How does an antibody grip a surface made largely of charged side chains and exposed backbone? That is the problem posed by this site on an archaeal molybdopterin synthase sulfur carrier subunit, where a helix runs through a glycine-containing loop into a strand. Glycines offer no side chain to hold, and polar groups must give up water to meet a partner.

Target sequence: MPECVYQAAPPAQAMTSITVHVLAFGPAAERLGGRHHTKDVQQGTTAGALAVSLGLEDWLSMGMALAINGERVERDTVLGDGVELALLPPVSGG

Starting antibody Fv: VH: QVQLVQSGAEVKKPGASVKVSCKASGYTFTDDFIHWVRQAPGQGLEWMGYIDPEDGRTKYNEKFRGKATMTSDTSASTAYMELSSLRSDDTAVYYCARNGDDAFGFGYWGQGTTVTVSS VL: DIVMTQSPSTLSASVGDRVTITCKASQDILSNLAWYQQKPGKAPKLLISDASKLASGVPSRFSGSGSGTEFTLTISSLQPDDFATYFCQQNYDGSPTFGQGTKLEIK

Modelled complex:
């Protein structure tokens, strides 16, 4: 029986990018220079990691809330393709 | 189609004022900020500030605080930038810009308004 | 202010060449960098956001890379339409600053 003596390794699977829509509220919108933003991130990126990539780590530490499709989530929540991540800054005294 | 259409070129003398307009269409005007960027002849791009049309709040590059005044008229879907006490070094092209829908950057630009200040 | 420094200031190249333009930030901006193309008499056009994301409608010969303080824009095979001035821009802190520009001229 003929057998394949040589097999090339299959090509490494391309890294999968997902698109996340970011909706910034109040002071977060001012910090980011706009309300609506779009980020492409690697599949498996968490809501907190995306916020950190925007330079908002201190804001998370101060209690900025995260929501996906209108429901609050924790920072370790994995993002899905096409979701809307809302950035809800801490309430400030008026 | 999102469009930003600016007012026409202006020639002014030192000491005068000018008000540049930026009319937005193809989206809800109050949904995002309008930024202003200047480009002096043969020079690079310089961010001047933004206005949030929803509530009229502004942020200015400190270099232009007191020089530029940004306003908007939501009923006309139009942002304005007024430059006061014009000097020859205010000669530049002035752009309005908005964040892109699928990008973290200025995806939409007006065509530019040339302001020439000469004695 | 975050200072963005581009190099070179002027680059001469021929159709078909691979060209690279560098942008350095005065502080860590993570991946918060955009690239723009501007032709004479026209508004800038967004090419790249987030250091490496190609904007809609931009040819795949354009690519961006880098993070932190050093970034590159690469055109893999220069076309006649690519002779223009290129700017980098940071939006890390909501107060964008631009590099001084790189003029790409036909050799």
């Amino acid at each position: 029986m003929p057998e394949c003596v040589y097999q090339a390794a299959p090509p490494a699977q391309a890294m999968t990018s997902i698109t996340v829509h970011v909706l910034a509220f109040g002071p977060a919108a001012e910090r980011l220079g706009g309300r609506h933003h779009t980020k492409d991130v690697q599949q498996g990126t968490t809501a907190g990691a995306l916020a950190v990539s925007l330079g908002l780590e201190d804001w998370l530490s101060m209690g900025m809330a995260l929501a996906i499709n209108g429901e609050r989530v924790e920072r370790d929540t994995v993002l899905g393709d096409g979701v809307e991540l809302a950035l809800l800054p801490p309430v400030s005294g008026g | 189609q999102v469009q930003l259409v600016q007012s026409g070129a202006e020639v002014k003398k030192p000491g005068a004022s000018v008000k540049v307009s930026c009319k937005a269409s193809g989206y809800t005007f109050t949904d995002d900020f309008i930024h202003w960027v200047r480009q002096a002849p043969g020079q690079g791009l310089e961010w001047m500030g933004y206005i949030d049309p929803e509530d009229g709040r502004t942020k200015y590059n400190e270099k232009f605080r007191g020089k530029a005044t940004m306003t908007s008229d939501t009923s006309a879907s139009t942002a304005y930038m007024e430059l006061s006490s014009l000097r020859s070094d205010d000669t530049a092209v002035y752009y309005c810009a908005r964040n892109g829908d699928d990008a973290f950057g200025f995806g939409y630009w007006g065509q530019g308004t040339t302001v020439t200040v000469s004695s | 202010d975050i200072v963005m420094t581009q190099s070179p200031s002027t680059l001469s190249a021929s159709v078909g060449d691979r060209v690279t333009i560098t942008c350095k930030a005065s502080q860590d901006i993570l991946s918060n960098l955009a690239w723009y193309q501007q032709k004479p008499g026209k508004a800038p056009k967004l090419l790249i956001s987030d250091a490496s994301k190609l904007a809609s409608g931009v040819p795949s010969r354009f690519s961006g890379s880098g993070s932190g303080t050093e970034f590159t824009l690469t055109i893999s095979s220069l076309q006649p339409d690519d002779f223009a001035t290129y700017f980098c821009q940071q939006n890390y802190d909501g107060s964008p600053t631009f590099g001084q520009g790189t003029k790409l001229e036909i050799k």

The structures and binding effects described here may be plausible, but all are computed, not measured. Antibody residues are marked heavy or light and numbered sequentially along each chain. Each mutant is compared with the reference, the best design so far, which at first is the starting Fv.

## Heavy R57E

Would dropping heavy R57E from the panel mean missing a better binder?

Result: No, it is predicted to bind about the same, and the reference stays. Heavy R57 forms a salt bridge with target E30, whereas the glutamate makes no lasting contact. That bridge apparently contributes little.

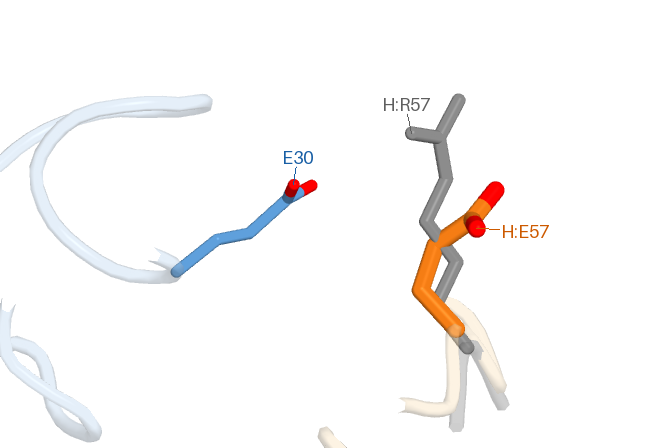
Heavy R57E near target E30, with the old side chain gray, the new one orange and the target blue. These views use one predicted model apiece and draw its polar contacts as dashes; the discussion ignores those that don't recur across predictions.

## Heavy F33L

Is binding lost with heavy F33L?

Result: Yes, predicted binding declines. Heavy F33 rests against target A29, E30, G33 and G34, where the helix becomes the loop. The leucine mutant cannot be placed reliably, but a flat ring plausibly covers this backbone better than a branched side chain.

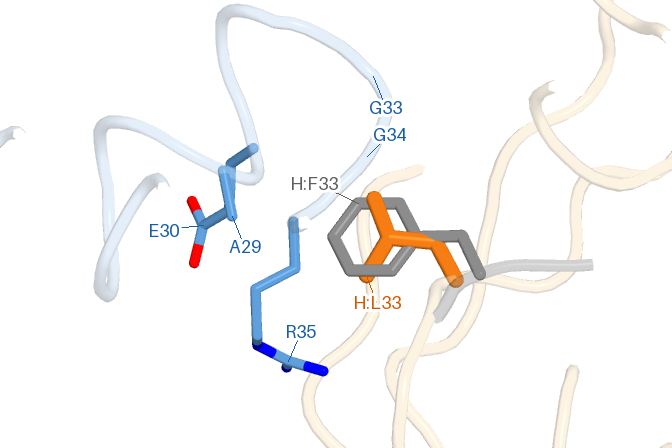
Heavy F33L beside target A29, E30, G33, G34 and R35.

## Heavy D55Y

Could heavy D55Y weaken the interaction with the target?

Result: Unlikely; it is predicted to strengthen it greatly, and this mutant becomes the reference. Heavy D55 has no stable target contact, and the tyrosine only grazes target R35. So slight a contact does not explain so large a gain.

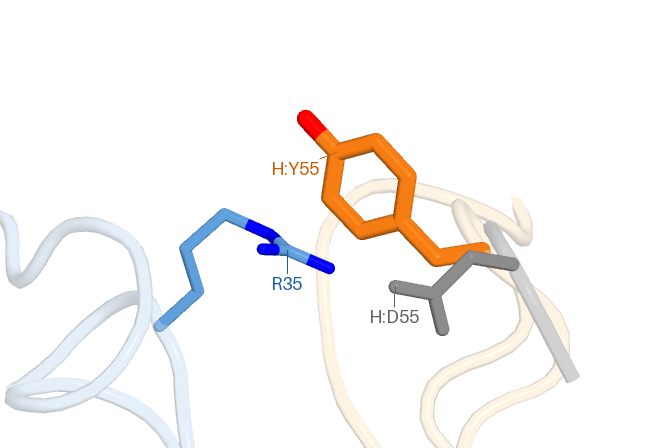
Heavy D55Y near target R35.

## Heavy F33N

How does heavy F33N change affinity for the target?

Result: It is predicted to lower it sharply, so phenylalanine stays. The ring covering target A29, E30, G33 and G34 gives way to a small polar amide, and no dependable binding arrangement emerges. Asparagine probably offers too little packing surface.

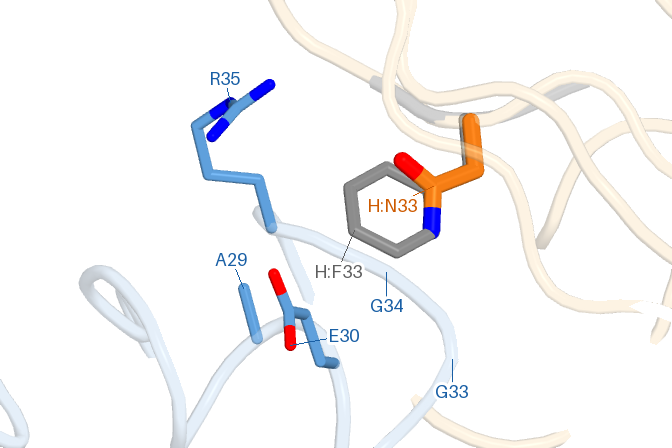
Heavy F33N, laid onto the earlier design's pose, with target A29, E30, G33, G34 and R35.

## Heavy Y50H

Is the heavy Y50H mutant worse at binding than the reference?

Result: No, the predictions are comparable, and tyrosine stays. Heavy Y50 hydrogen-bonds to the backbone of target E30 and lies against target G33; histidine simply leans on E30. Backbone bonds from heavy D31 to target R35 and heavy D101 to target T38 also disappear, with no evident cost.

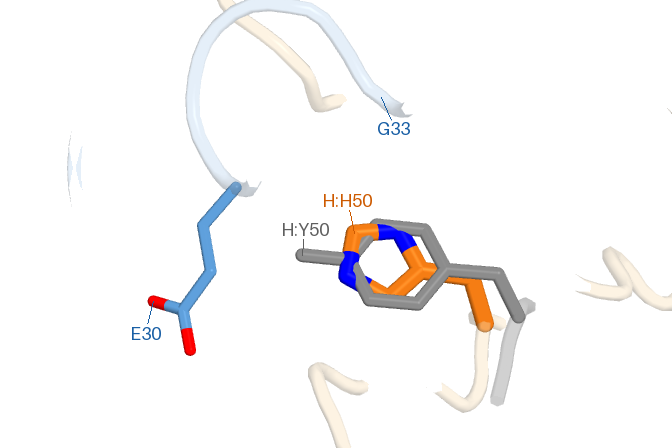
Heavy Y50H with target E30 and G33.

## Heavy E54W

If we set heavy E54W aside, do we overlook a better binder?

Result: No, computed binding is about the same, and the edit is left out. In the current reference, heavy E54 only brushes target R35, and tryptophan does likewise. Its large ring seems to find nothing more to hold.

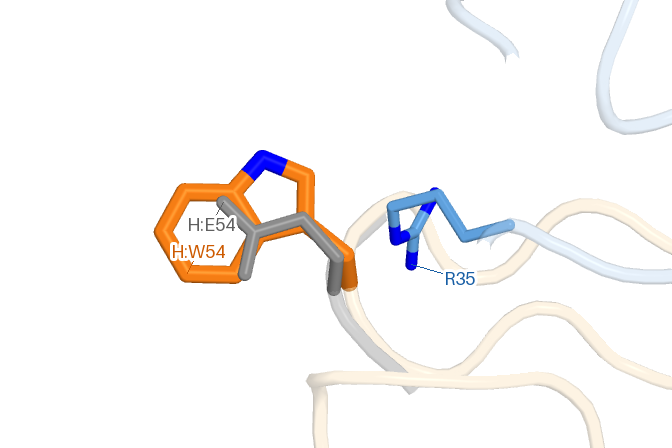
Heavy E54W near target R35.

## Heavy F104D

Does heavy F104D cost any binding?

Result: No, predicted binding improves, and the edit joins heavy D55Y in the reference. Heavy F104 sits against target H37 and L54. Aspartate gives up L54 but nestles against target H37 and K39, with a hydrogen bond to the histidine and a salt bridge to the lysine. Heavy N99 also gains a hydrogen bond to the backbone of target H36. A carboxylate seems to suit this polar strand better than a hydrophobic ring.

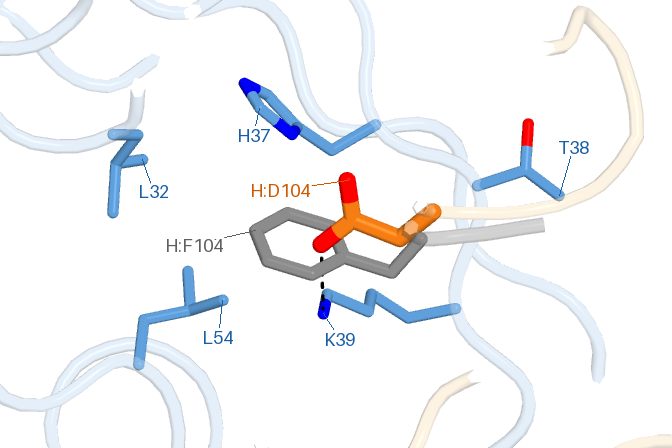
Heavy F104D among target L32, H37, T38, K39 and L54.

## Heavy D101E

Might heavy D101E weaken the interaction?

Result: Unlikely; it is expected to stay similar, so the reference stands. Both residues make a backbone hydrogen bond to target T38, which probably explains why side-chain length matters little.

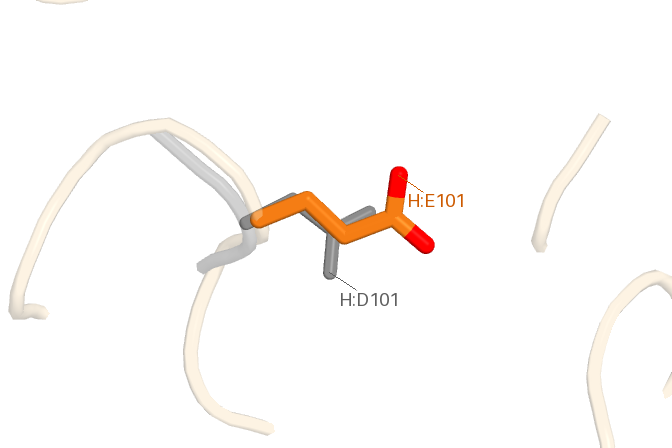
Heavy D101E, with no target residue close enough to be drawn.

## Heavy D32E

What does heavy D32E do to affinity?

Result: Predicted affinity hardly moves, and aspartate stays. Heavy D32 lies against target G34 and R35 and hydrogen-bonds to the backbone of target R35 and H36. Glutamate bonds only to H36, while heavy D31 gains packing against that histidine. The exchange appears roughly even.

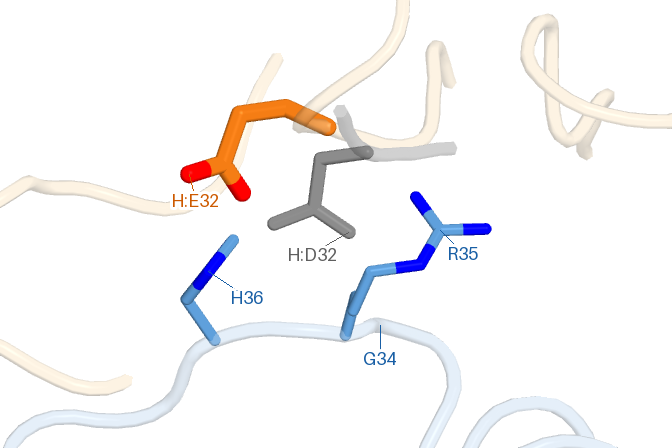
Heavy D32E with target G34, R35 and H36.

## Heavy D52K

Does the heavy D52K mutant bind less well than the reference?

Result: Yes, it is predicted to be far worse and is discarded. Heavy D52 forms a salt bridge with target R35, while the lysine mutant has no trustworthy placement. Repulsion between lysine and arginine is a likely cause.

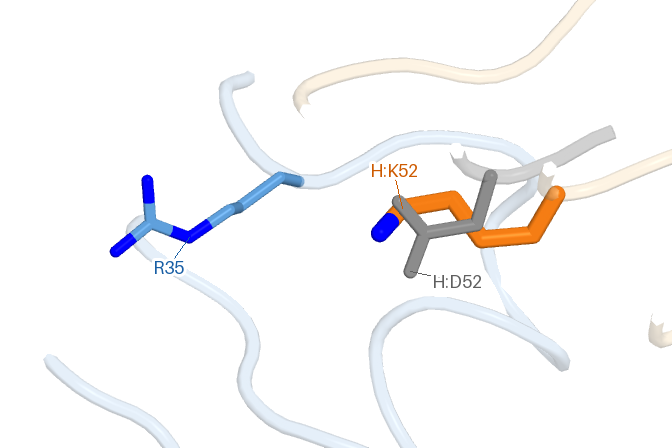
Heavy D52K near target R35.

## Light D50K

Would leaving light D50K off the panel mean missing a better binder?

Result: No, drop it; predicted binding falls steeply. Light D50 presses against target K39 and forms a salt bridge with it. With lysine, the complex cannot be modelled with confidence, plausibly because two positive charges would face each other.

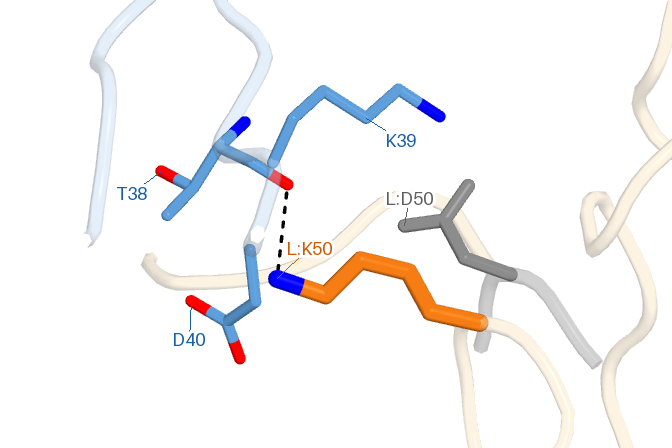
Light D50K with target T38, K39 and D40.

## Heavy D31G

Is binding lost with heavy D31G?

Result: No, it is predicted to be preserved, and the reference is unchanged. Glycine keeps the backbone hydrogen bonds that aspartate makes to target R35 and H36, suggesting that the main chain does the work here.

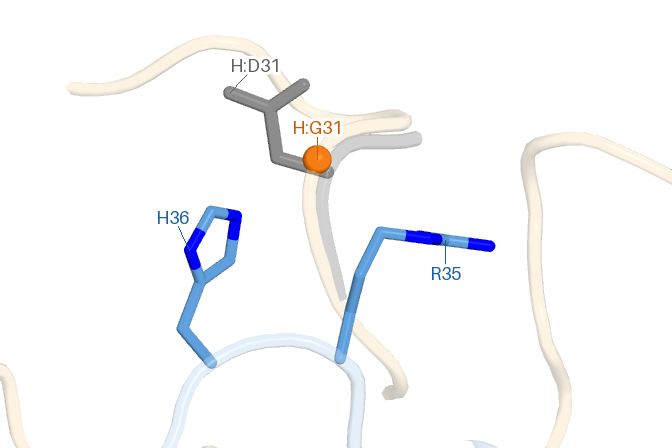
Heavy D31G beside target R35 and H36.

## Heavy N99F

Could heavy N99F loosen the hold on the target?

Result: Unlikely; modelled binding stays similar, and asparagine remains. Its hydrogen bond to the backbone of target H36 is replaced by ring packing against target G33, G34 and H37, and light N32 gains a hydrogen bond to target K39. These gains may offset the loss.

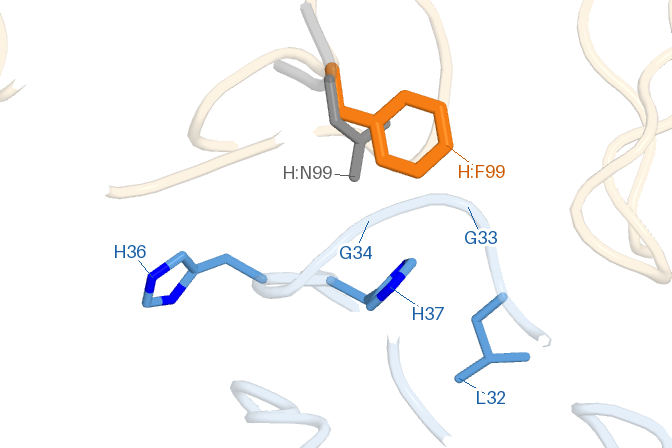
Heavy N99F among target L32, G33, G34, H36 and H37.

## Heavy H35Y

How does affinity respond to heavy H35Y?

Result: It is predicted to fall, so histidine stays. Both residues touch target G33 and hydrogen-bond to its backbone. However, heavy D32 loses its packing against target G34 and R35 and its bond to the R35 backbone. The larger ring may disturb the neighbouring fit.

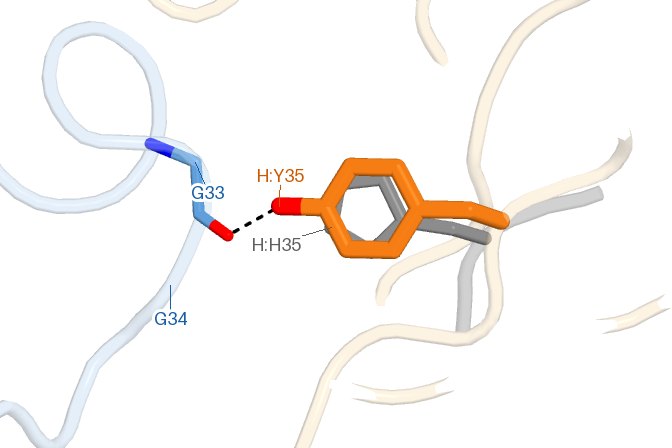
Heavy H35Y with target G33 and G34.

## Heavy F33T

Is the heavy F33T mutant a poorer binder than the reference?

Result: Yes, it is predicted to be far poorer and is not kept. Where phenylalanine covers target A29, E30, G33 and G34, threonine merely skims the glycines. Heavy D32 also loses its hold on target G34 and R35. Together with leucine and asparagine, this points to a need for a broad aromatic face.

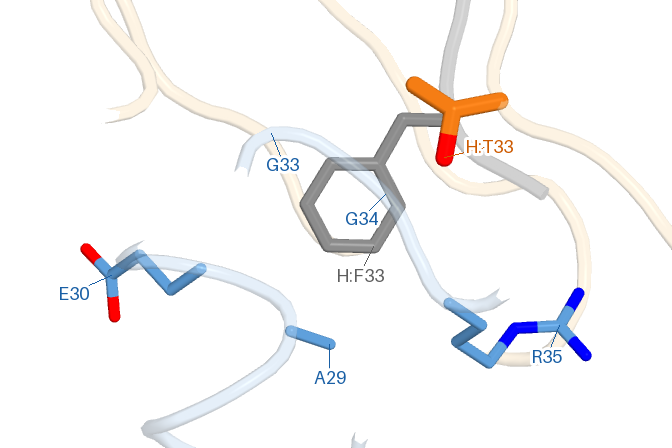
Heavy F33T beside target A29, E30, G33, G34 and R35.

## Heavy E54D

Do we miss a better binder by passing over heavy E54D?

Result: No, predicted binding is about level, and glutamate stays. Either acid makes only glancing contact with target R35, although heavy Y50 loses packing against target E30 in the mutant. As with tryptophan, the position appears tolerant.

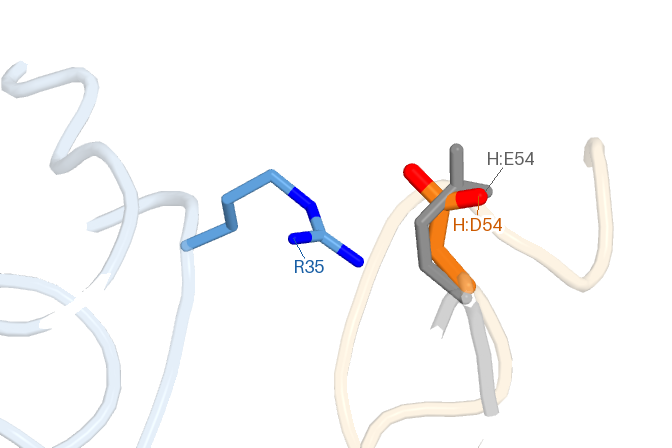
Heavy E54D near target R35.

## Heavy H35T

Does binding suffer with heavy H35T?

Result: Yes, computed binding declines, and the reference holds. Threonine loses histidine's hydrogen bond and packing at target G33, and heavy Y50 stops resting against target E30 and G33. Since both a larger and a smaller residue fare worse, histidine's size seems well matched to this spot.

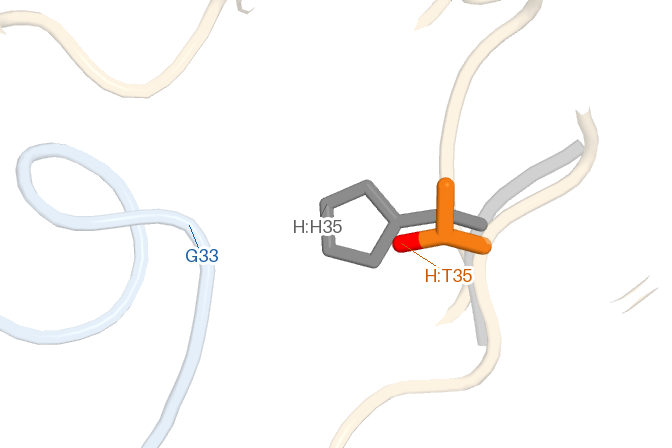
Heavy H35T near target G33.

## Light P96R

Could light P96R weaken the interaction with the target?

Result: Unlikely; it is predicted to strengthen it, and the edit is kept. Proline makes no consistent target contact, whereas arginine hydrogen-bonds to the backbone of target L32 and lies against target G33. Its long side chain presumably delivers a donor to a backbone carbonyl, outweighing the packing that heavy D32 loses at target G34.

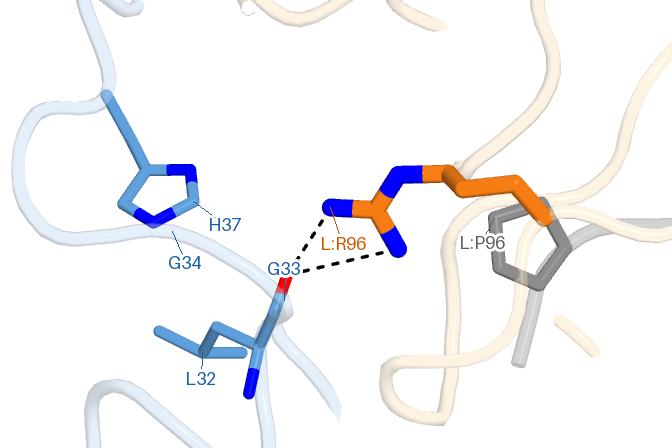
Light P96R with target L32, G33, G34 and H37.

## What the predictions favor

The best design overall carries heavy D55Y, heavy F104D and light P96R. It is predicted to bind far better than the start, with a confidently modelled interface.

Final sequence: VH: QVQLVQSGAEVKKPGASVKVSCKASGYTFTDDFIHWVRQAPGQGLEWMGYIDPEYGRTKYNEKFRGKATMTSDTSASTAYMELSSLRSDDTAVYYCARNGDDADGFGYWGQGTTVTVSS VL: DIVMTQSPSTLSASVGDRVTITCKASQDILSNLAWYQQKPGKAPKLLISDASKLASGVPSRFSGSGSGTEFTLTISSLQPDDFATYFCQQNYDGSRTFGQGTKLEIK

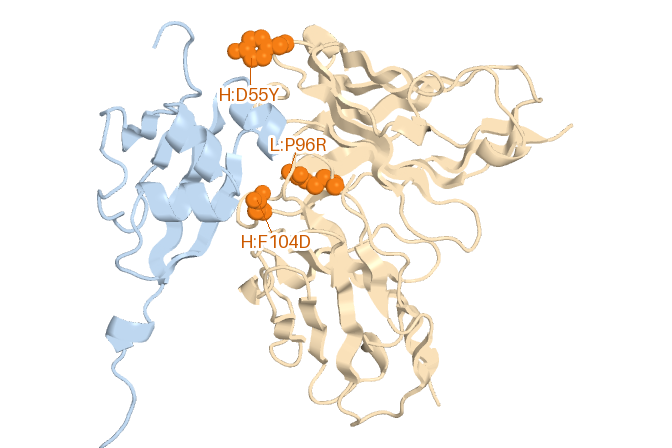
The whole final complex, with the target pale blue, the binder pale orange and side chains that differ from the start as orange spheres.

Around the target's glycine loop, the predictions favor side chains that fit against backbone: an aromatic face at heavy 33, histidine at heavy 35 and a long hydrogen-bond donor such as arginine at light 96. They favor acids opposite target R35 and K39, with heavy D52 facing the arginine and light D50 and heavy D104 facing the lysine. Tyrosine is strongly favored over aspartate at heavy 55, for reasons the contacts leave unclear.

Heavy positions 31, 32, 50, 54, 57, 99 and 101 accept the edits tried with little predicted change, so a visible contact, even a salt bridge, need not be essential. The changes to avoid, on these predictions, are a positive charge at heavy 52 or light 50, a smaller nonaromatic residue at heavy 33, and a bulkier or shorter side chain at heavy 35.